The binder covers a mostly helical surface of an NmrA-like domain-containing protein from Exiguobacterium. A stretch rich in leucine, isoleucine and methionine lies beside a hydrophobic loop, with polar and charged residues around the margins.

Target sequence: MTILVTGFTGNVGLAVGHAMMKRHIPFHAAVVDPAAASEKFGNAFHYRHLDYADISTFSQALKGVDQLFLMYPSQVSTRQFHLFLRYLRFTSVRHIVYLSFKDVPVFPLTPHHTIEKIIQETGIPFTIIRPGYYMQNLNLFMRDDIRFHEQIVTPAGLGKTSMIDIRDIATFVIHCLEHPAPHFNRVYTLHGEEVFGFHEVASLMTLLLGKTIRYTNPSIPFFQMKMVQKGYPKSYVNEVIMLHLPISLGLTKRTNRQFREVTGTEPIPLSQYILDYQAHWEKH

Starting binder sequence: EKFDKKRFKKKAKKYAKKFEKFLKEKVKENKENTDLSEEETEKLIKEFAEVFFEFMLDNPFYFLLDLD

Computed backbone of the complex, before any changes:
Amino acid sequence: MTILVTGFTGNVGLAVGHAMMKRHIPFHAAVVDPAAASEKFGNAFHYRHLDYADISTFSQALKGVDQLFLMYPSQVSTRQFHLFLRYLRFTSVRHIVYLSFKDVPVFPLTPHHTIEKIIQETGIPFTIIRPGYYMQNLNLFMRDDIRFHEQIVTPAGLGKTSMIDIRDIATFVIHCLEHPAPHFNRVYTLHGEEVFGFHEVASLMTLLLGKTIRYTNPSIPFFQMKMVQKGYPKSYVNEVIMLHLPISLGLTKRTNRQFREVTGTEPIPLSQYILDYQAHWEKH
Amino acid sequence: EKFDKKRFKKKAKKYAKKFEKFLKEKVKENKENTDLSEEETEKLIKEFAEVFFEFMLDNPFYFLLDLD
């Protein structure tokens, strides 16, 4: 059994790879540049060259692969990615675990909607995982405002959302790869079991970190201006805004227990995430 | 096959208006889950529709297959 993990250089793919290593589950990591990946992440991983823009890389990257953990990279055109998906029919792949997006039903024009459809049309057994809002957004695009200005700056309005830790997404993915048959042709939406507004997130961080952290609740135009002034590309800023649309409009689903029911374990609470990531909140 | 930027922009504008309508319906269905006034909701939906339109224009090959 050969497992190929794509999106390895991203946050979720790296979490999957590290968790698989810790559990002694063999896998190969698909990367555009194996030499660069080895430099950045070390020699303990088995890299394969895969470039969705170059169909000539597909055969060697997928050679002998039985299970595929698949993510759609936003810098790849949907046409290139759709060709890759259709190519899978001519490979040894017998299970596709696809990391989608929780708001596919709200955003039918997203690439995830079409990708989910094409995966289903391949006839290959699939498991589609629609993760909720990542806790790690706090230590990614929000981190510097929290760390240096003691502010949460994101356009979520007064809406509430459940959150999921990327480490729990990794645990769920691994479970589906280790126990594929019960998960064939299933769609899961992974929520945490807690619901927060961002002023409640700020209050919890204040309590746990012993310093006052505030939620600024910026307007969309102000957030766009601030993020662009920081040097973020406009397209990325708009993607972040769209991520917060369901929350700010009160459209976010509360919780479910799919993570617990499948894995037999409790999802990581937000308080534990905040403490585990304490170095990200400190100026040092 | 040649990308038609003007045709794509016209379709993107149409889908942004559809998205605005869709959001209004979804907010109505979930009215108890928001503290926004009708005016605040309308303004925010228009802002999101504009952001969605810009996002489509910035990512034309991201959306091409589903606009027909």

The binder has 68 residues in three helices, so any higher residue number belongs to the target. All structures here are computed, and every effect on binding is a judgment drawn from a predicted interface, not a measurement.

## Design 1: Phe63

Phe63, in the binder's third helix, rests against Leu109 in the target's loop. With Phe63 to Asn, predicted affinity decreases relative to the starting design. The asparagine only grazes target Thr78. A small polar amide is probably a poor substitute for a ring beside leucine, even though binder Leu67 now reaches Leu109. The change is dropped.

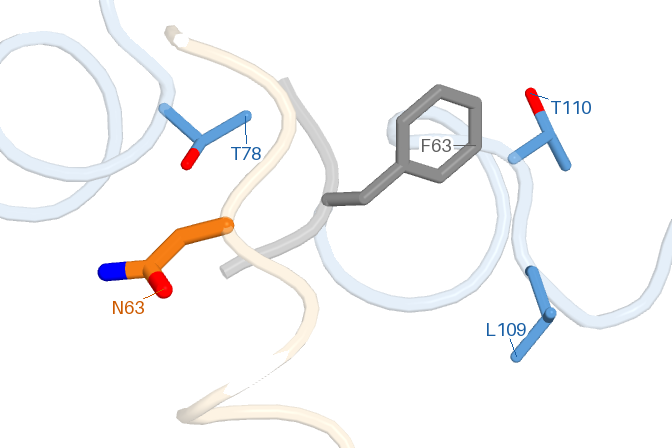
Phe63 to Asn near target Thr78, Leu109 and Thr110, with the old side chain gray, the new one orange and target residues blue. These views use one predicted model apiece and draw its polar contacts as dashes; the description keeps to bonds found in a majority of the models.

## Design 2: Asn33, Glu47 and Leu65

The changes are Asn33 to Ala in a loop, Glu47 to Asp in the second helix and Leu65 to Tyr in the third. The old residues brush target Gly250, Ile220 and His82, respectively. This design scores below the start and is set aside.

Ala33 meets Gly250 and makes a backbone hydrogen bond to target Lys253, Asp47 meets Ile220, and Tyr65 lies against target Arg79. Binder Phe48, however, loses target Leu249. That loss may outweigh the gains, but no single change can be blamed.

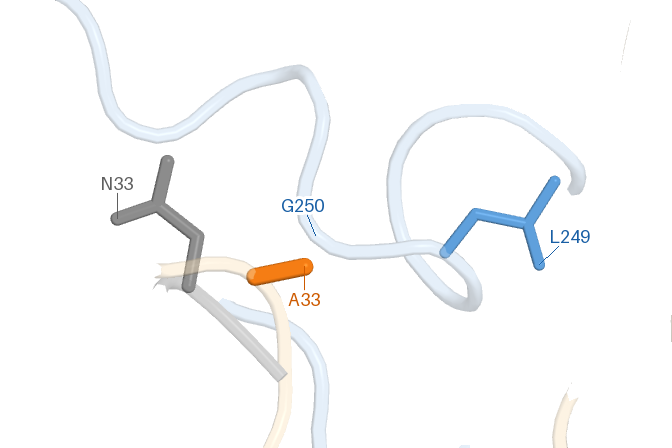
Asn33 to Ala beside target Leu249 and Gly250.

## Design 3: Phe55

Phe55, in the second helix, leans on target Glu239. Changing Phe55 to Leu is favored by the calculation, making this the best design so far. Leucine keeps Glu239 and adds Ser235 and Asn238, while binder Glu54 gains a salt bridge with target Lys234. The smaller, branched side chain probably fits this stretch of helix more closely than a rigid ring.

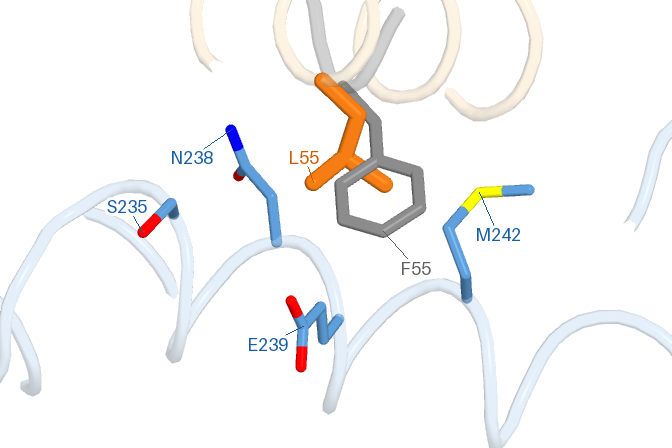
Phe55 to Leu among target Ser235, Asn238, Glu239 and Met242.

## Design 4: Phe8, Glu47 and Phe48

This design combines Phe8 to Tyr, Glu47 to Leu and Phe48 to Tyr. Phe8, in the first helix, has no lasting target contact, and Glu47 skims Ile220 and Pro221. Phe48, in the second helix, sits among Ile220, Ile241, Leu245, Ser248 and Leu249. The modelled interaction gets stronger, and all three changes join Leu55 in the best design so far.

Tyr8 still makes no lasting contact. Leu47 settles against Ile220, a more natural partner for leucine than for a carboxylate. Tyr48 keeps the ring's hydrophobic neighbors and hydrogen-bonds to Ser248. Either interface change could help, and their shares cannot be separated.

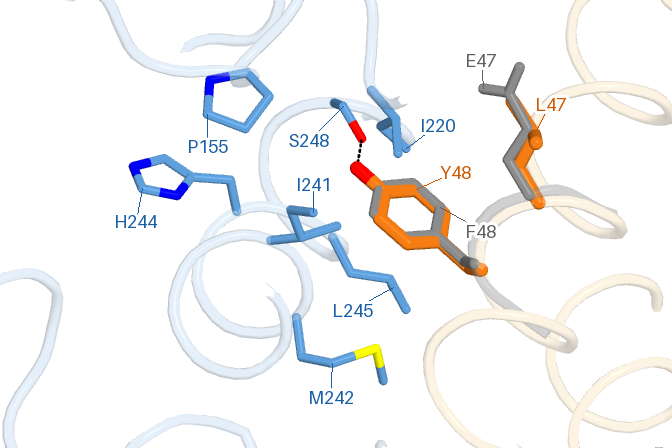
Phe48 to Tyr and Glu47 to Leu, with target residues including Ile220, Ile241, Leu245 and Ser248.

## Design 5: Leu64

Leu64, in the third helix, lies against target Thr78 and Arg79. After Leu64 to Glu, predicted affinity is about the same. Glutamate keeps both neighbors and hydrogen-bonds to Thr78 and the backbone of Arg79. These bonds may merely repay the cost of pulling a charged group from water. Leu64 stays.

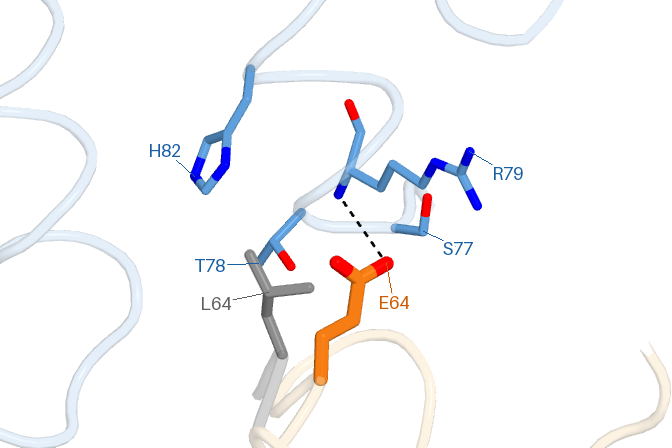
Leu64 to Glu beside target Ser77, Thr78, Arg79 and His82.

## Design 6: Leu55, Asp58 and Phe63

The changes are Leu55 to Lys, Asp58 to His and Phe63 to Leu. In the best design so far, Leu55 contacts target Ser235 and Glu239, Asp58 grazes Ser235, and Phe63 lightly touches Leu109 and Pro111. Predicted affinity decreases sharply, and none is kept.

Lys55 forms a salt bridge with Glu239 and contacts Asn238 and Met242, but His58 and Leu63 have no stable partners. Binder Tyr15 loses Leu109, and hydrogen bonds from binder Glu54 to Asn238 and Asn59 to Ser235 disappear. The salt bridge apparently cannot offset these losses, though their cause is not isolated.

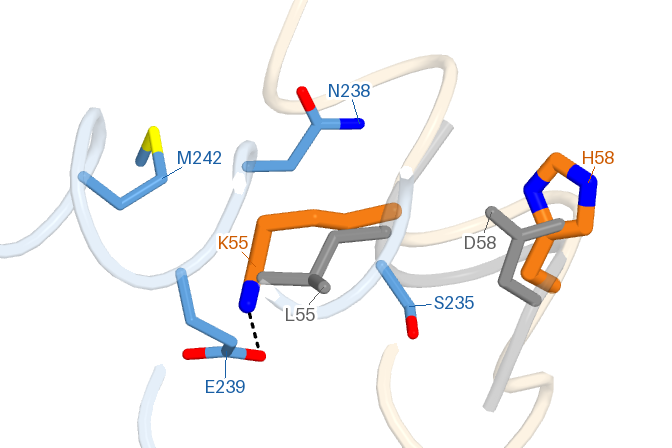
Leu55 to Lys and Asp58 to His near target Ser235, Asn238, Glu239 and Met242.

## Design 7: Asp66

Asp66, in the third helix, has no persistent target contact. Changing Asp66 to Leu leaves the modelled interaction essentially unchanged. Leucine reaches target Leu109, Thr110 and Pro111, but binder Leu64 loses Thr78 and Arg79, and Asn33 loses Lys253. Gains and losses plausibly cancel, and Asp66 stays.

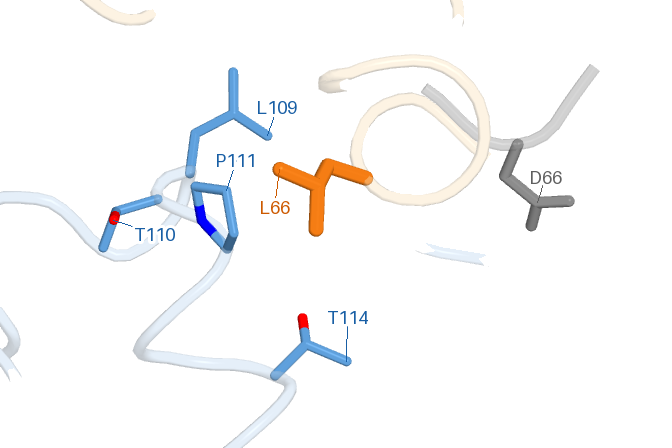
Asp66 to Leu near target Leu109, Thr110, Pro111 and Thr114, with the old binder laid onto the new pose.

## Design 8: Phe52

Phe52, in the second helix, spans target Leu109 and Met242. With Phe52 to Leu, the design scores level with the best design so far and does not replace it. Leucine retains only Met242, suggesting that the ring's reach to Leu109 is dispensable.

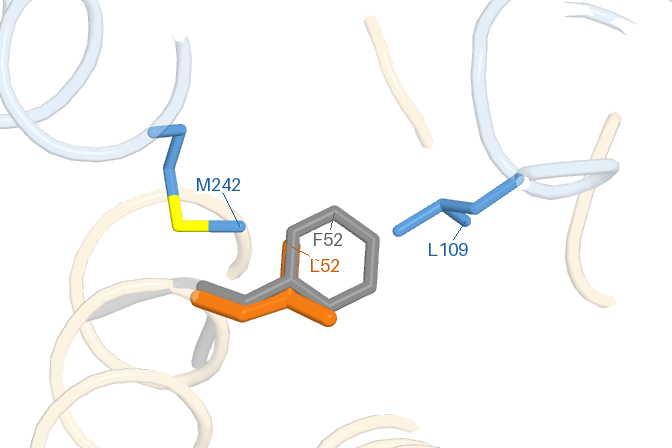
Phe52 to Leu with target Leu109 and Met242.

## Design 9: Lys26, Tyr48 and Val51

Here the changes are Lys26 to Ala, Tyr48 to Met and Val51 to Ile. Lys26, in the first helix, skims target Val106 and Leu251. Tyr48 holds its hydrophobic patch and its bond to Ser248, while Val51, one turn along, contacts Asn238, Ile241 and Met242. The combination is disfavored by the calculation and discarded.

Ala26 meets Leu251, and Ile51 keeps valine's partners. Met48 retains Leu245 but shifts to Met242 and Pro246, giving up the rest of tyrosine's contacts. Binder Phe19 and Leu23 also lose Leu245. Position 48 is the likeliest cause, although this design alone cannot establish that.

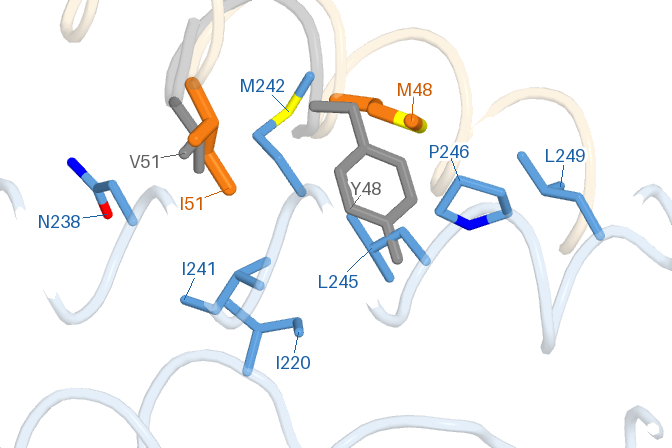
Tyr48 to Met and Val51 to Ile, with target residues including Ile220, Ile241, Met242 and Leu245.

## Design 10: Tyr48

Tyr48 to Ile alone replaces the ring that contacts target Ile220, Ile241, Leu245, Ser248 and Leu249. The modelled interaction gets much weaker, so tyrosine stays. Isoleucine touches Met242, Leu245 and Leu249 but misses Ile220 and Ile241, and cannot hydrogen-bond to Ser248 through its side chain. Binder Glu54 and Asn59 lose their hydrogen bonds too. Hydrophobicity seems insufficient here without the ring's reach and shape.

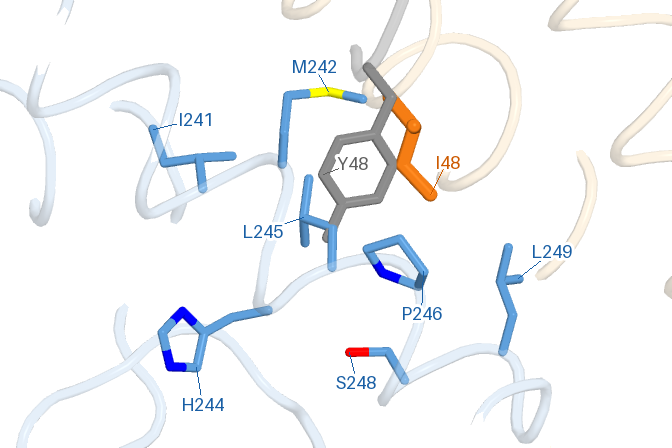
Tyr48 to Ile, with target residues including Ile241, Met242, Leu245, Ser248 and Leu249.

## Design 11: Tyr48

The same tyrosine, with its hydrophobic neighbors and bond to target Ser248, now undergoes Tyr48 to Met on its own. Predicted affinity decreases, less steeply than with isoleucine, and the change is dropped.

Methionine contacts target Phe107, Met242, Leu245 and Pro246, and binder Phe19 and Leu23 again lose Leu245. This change could therefore account for the decline in design 9. A flexible chain may adapt better than isoleucine while still failing to cover the ring's patch.

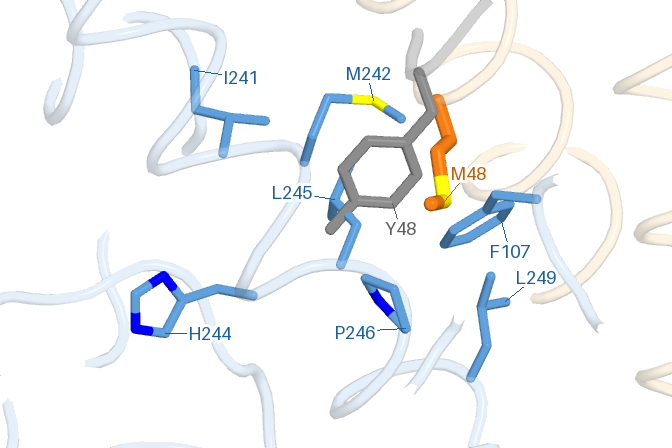
Tyr48 to Met, with target residues including Phe107, Met242, Leu245 and Pro246.

## Design 12: Phe52, Leu64 and Asp68

The changes are Phe52 to Gln, Leu64 to Tyr and Asp68 to Trp. Phe52 touches target Leu109 and Met242, Leu64 touches Thr78 and Arg79, and the terminal Asp68 has no regular partner. The calculation shows no clear preference, so none is adopted.

Gln52 keeps Met242, while neither Tyr64 nor Trp68 holds onto the target. Binder Met56 now reaches Leu109, perhaps covering for the missing ring, and Asp66 hydrogen-bonds to target Thr114.

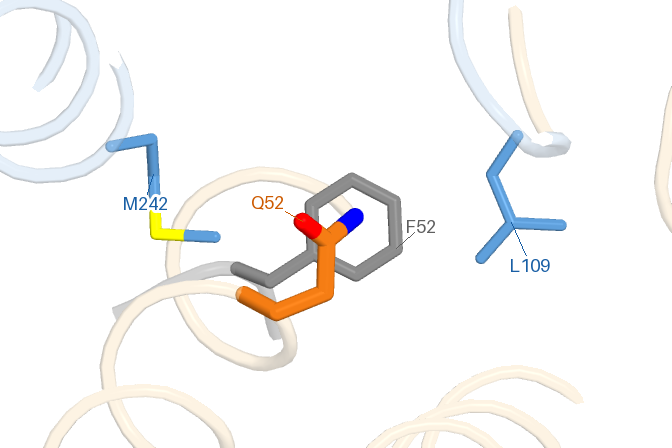
Phe52 to Gln with target Leu109 and Met242.

## Design 13: Tyr62

Tyr62, in the third helix, nestles against target Tyr72, Ser74 and Pro111. With Tyr62 to Trp, predicted affinity holds roughly steady. Tryptophan keeps Pro111 and exchanges the other two for Glu239. The larger ring seems to trade contacts without net benefit, and tyrosine is retained.

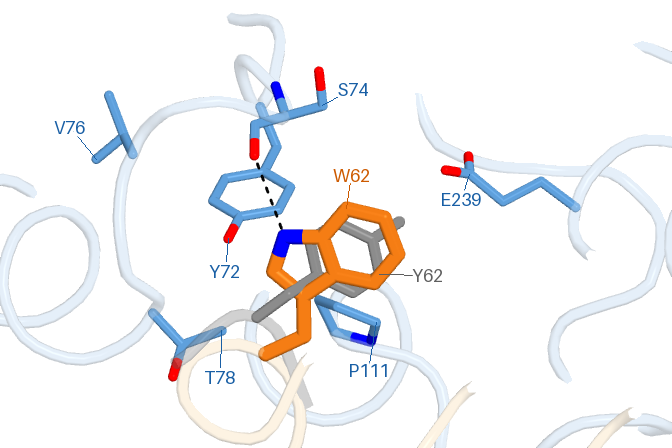
Tyr62 to Trp, with target residues including Tyr72, Ser74, Pro111 and Glu239.

## Design 14: Asp35, Phe61, Leu64 and Asp66

This design combines Asp35 to Thr, Phe61 to Gly, Leu64 to Glu and Asp66 to Leu. Asp35, in a loop, grazes target Leu158. Phe61, in the third helix, rests on Ser77 and hydrogen-bonds through its backbone to Thr78. Leu64 contacts Thr78 and Arg79, and Asp66 has no lasting partner. The result scores above the best design so far, and all four changes are kept.

Thr35 still only grazes Leu158, and Gly61 preserves the backbone bonds. Glu64 forms a salt bridge with Arg79, Leu66 covers Leu109, Thr110 and Pro111, and binder Leu65 gains Thr78 and Arg79. Glu64 and Leu66 each made little predicted difference alone, so the gain seems to need a combination or one of the other changes. Removing the ring at 61 might let the helix settle differently, but that is not tested separately.

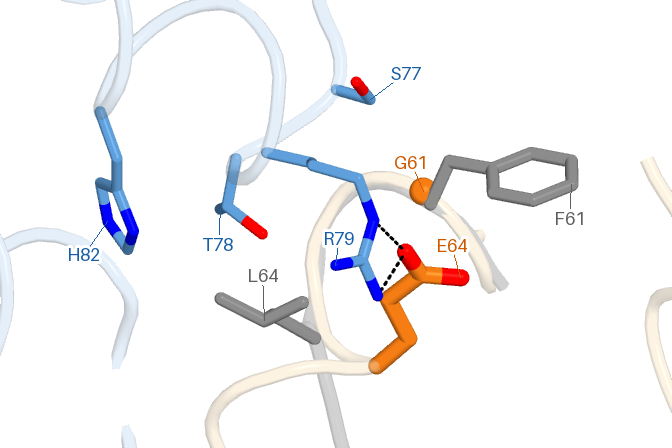
Phe61 to Gly and Leu64 to Glu beside target Ser77, Thr78, Arg79 and His82.

## What the target wants

Design 14, which also carries the changes from designs 3 and 4, is the best overall. It scores far above the start, and its interface is predicted with confidence.

Final binder sequence: EKFDKKRYKKKAKKYAKKFEKFLKEKVKENKENTTLSEEETEKLIKLYAEVFFELMLDNPGYFELLLD

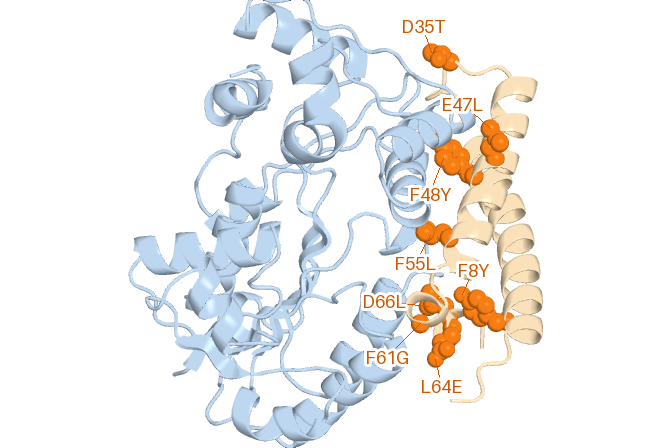
The final complex, with the target pale blue, the binder pale orange and side chains that differ from the start as orange spheres.

The predictions favor broad hydrophobic coverage of target Ile220, Ile241, Met242, Leu245 and Leu249. Binder position 48 is the clearest anchor and prefers an aromatic ring, with tyrosine also bonding to Ser248. Phe19, Leu23, Leu47 and Val51 surround it, and leucine is favored over phenylalanine at 55.

On the target's loop, the best model places binder Tyr15 and Leu66 against Leu109, and Tyr62 against Pro111. At the polar edge, it uses the backbone of position 61 to bind Thr78 and an acid at 64 to meet Arg79, a set of features favored only as tested together. Positions 52 and 62 tolerate the substitutions tried.

The calculations argue against isoleucine or methionine at 48 and asparagine at 63. They also caution against counting on an extra salt bridge, hydrogen bond or larger ring when it comes at the expense of existing contacts.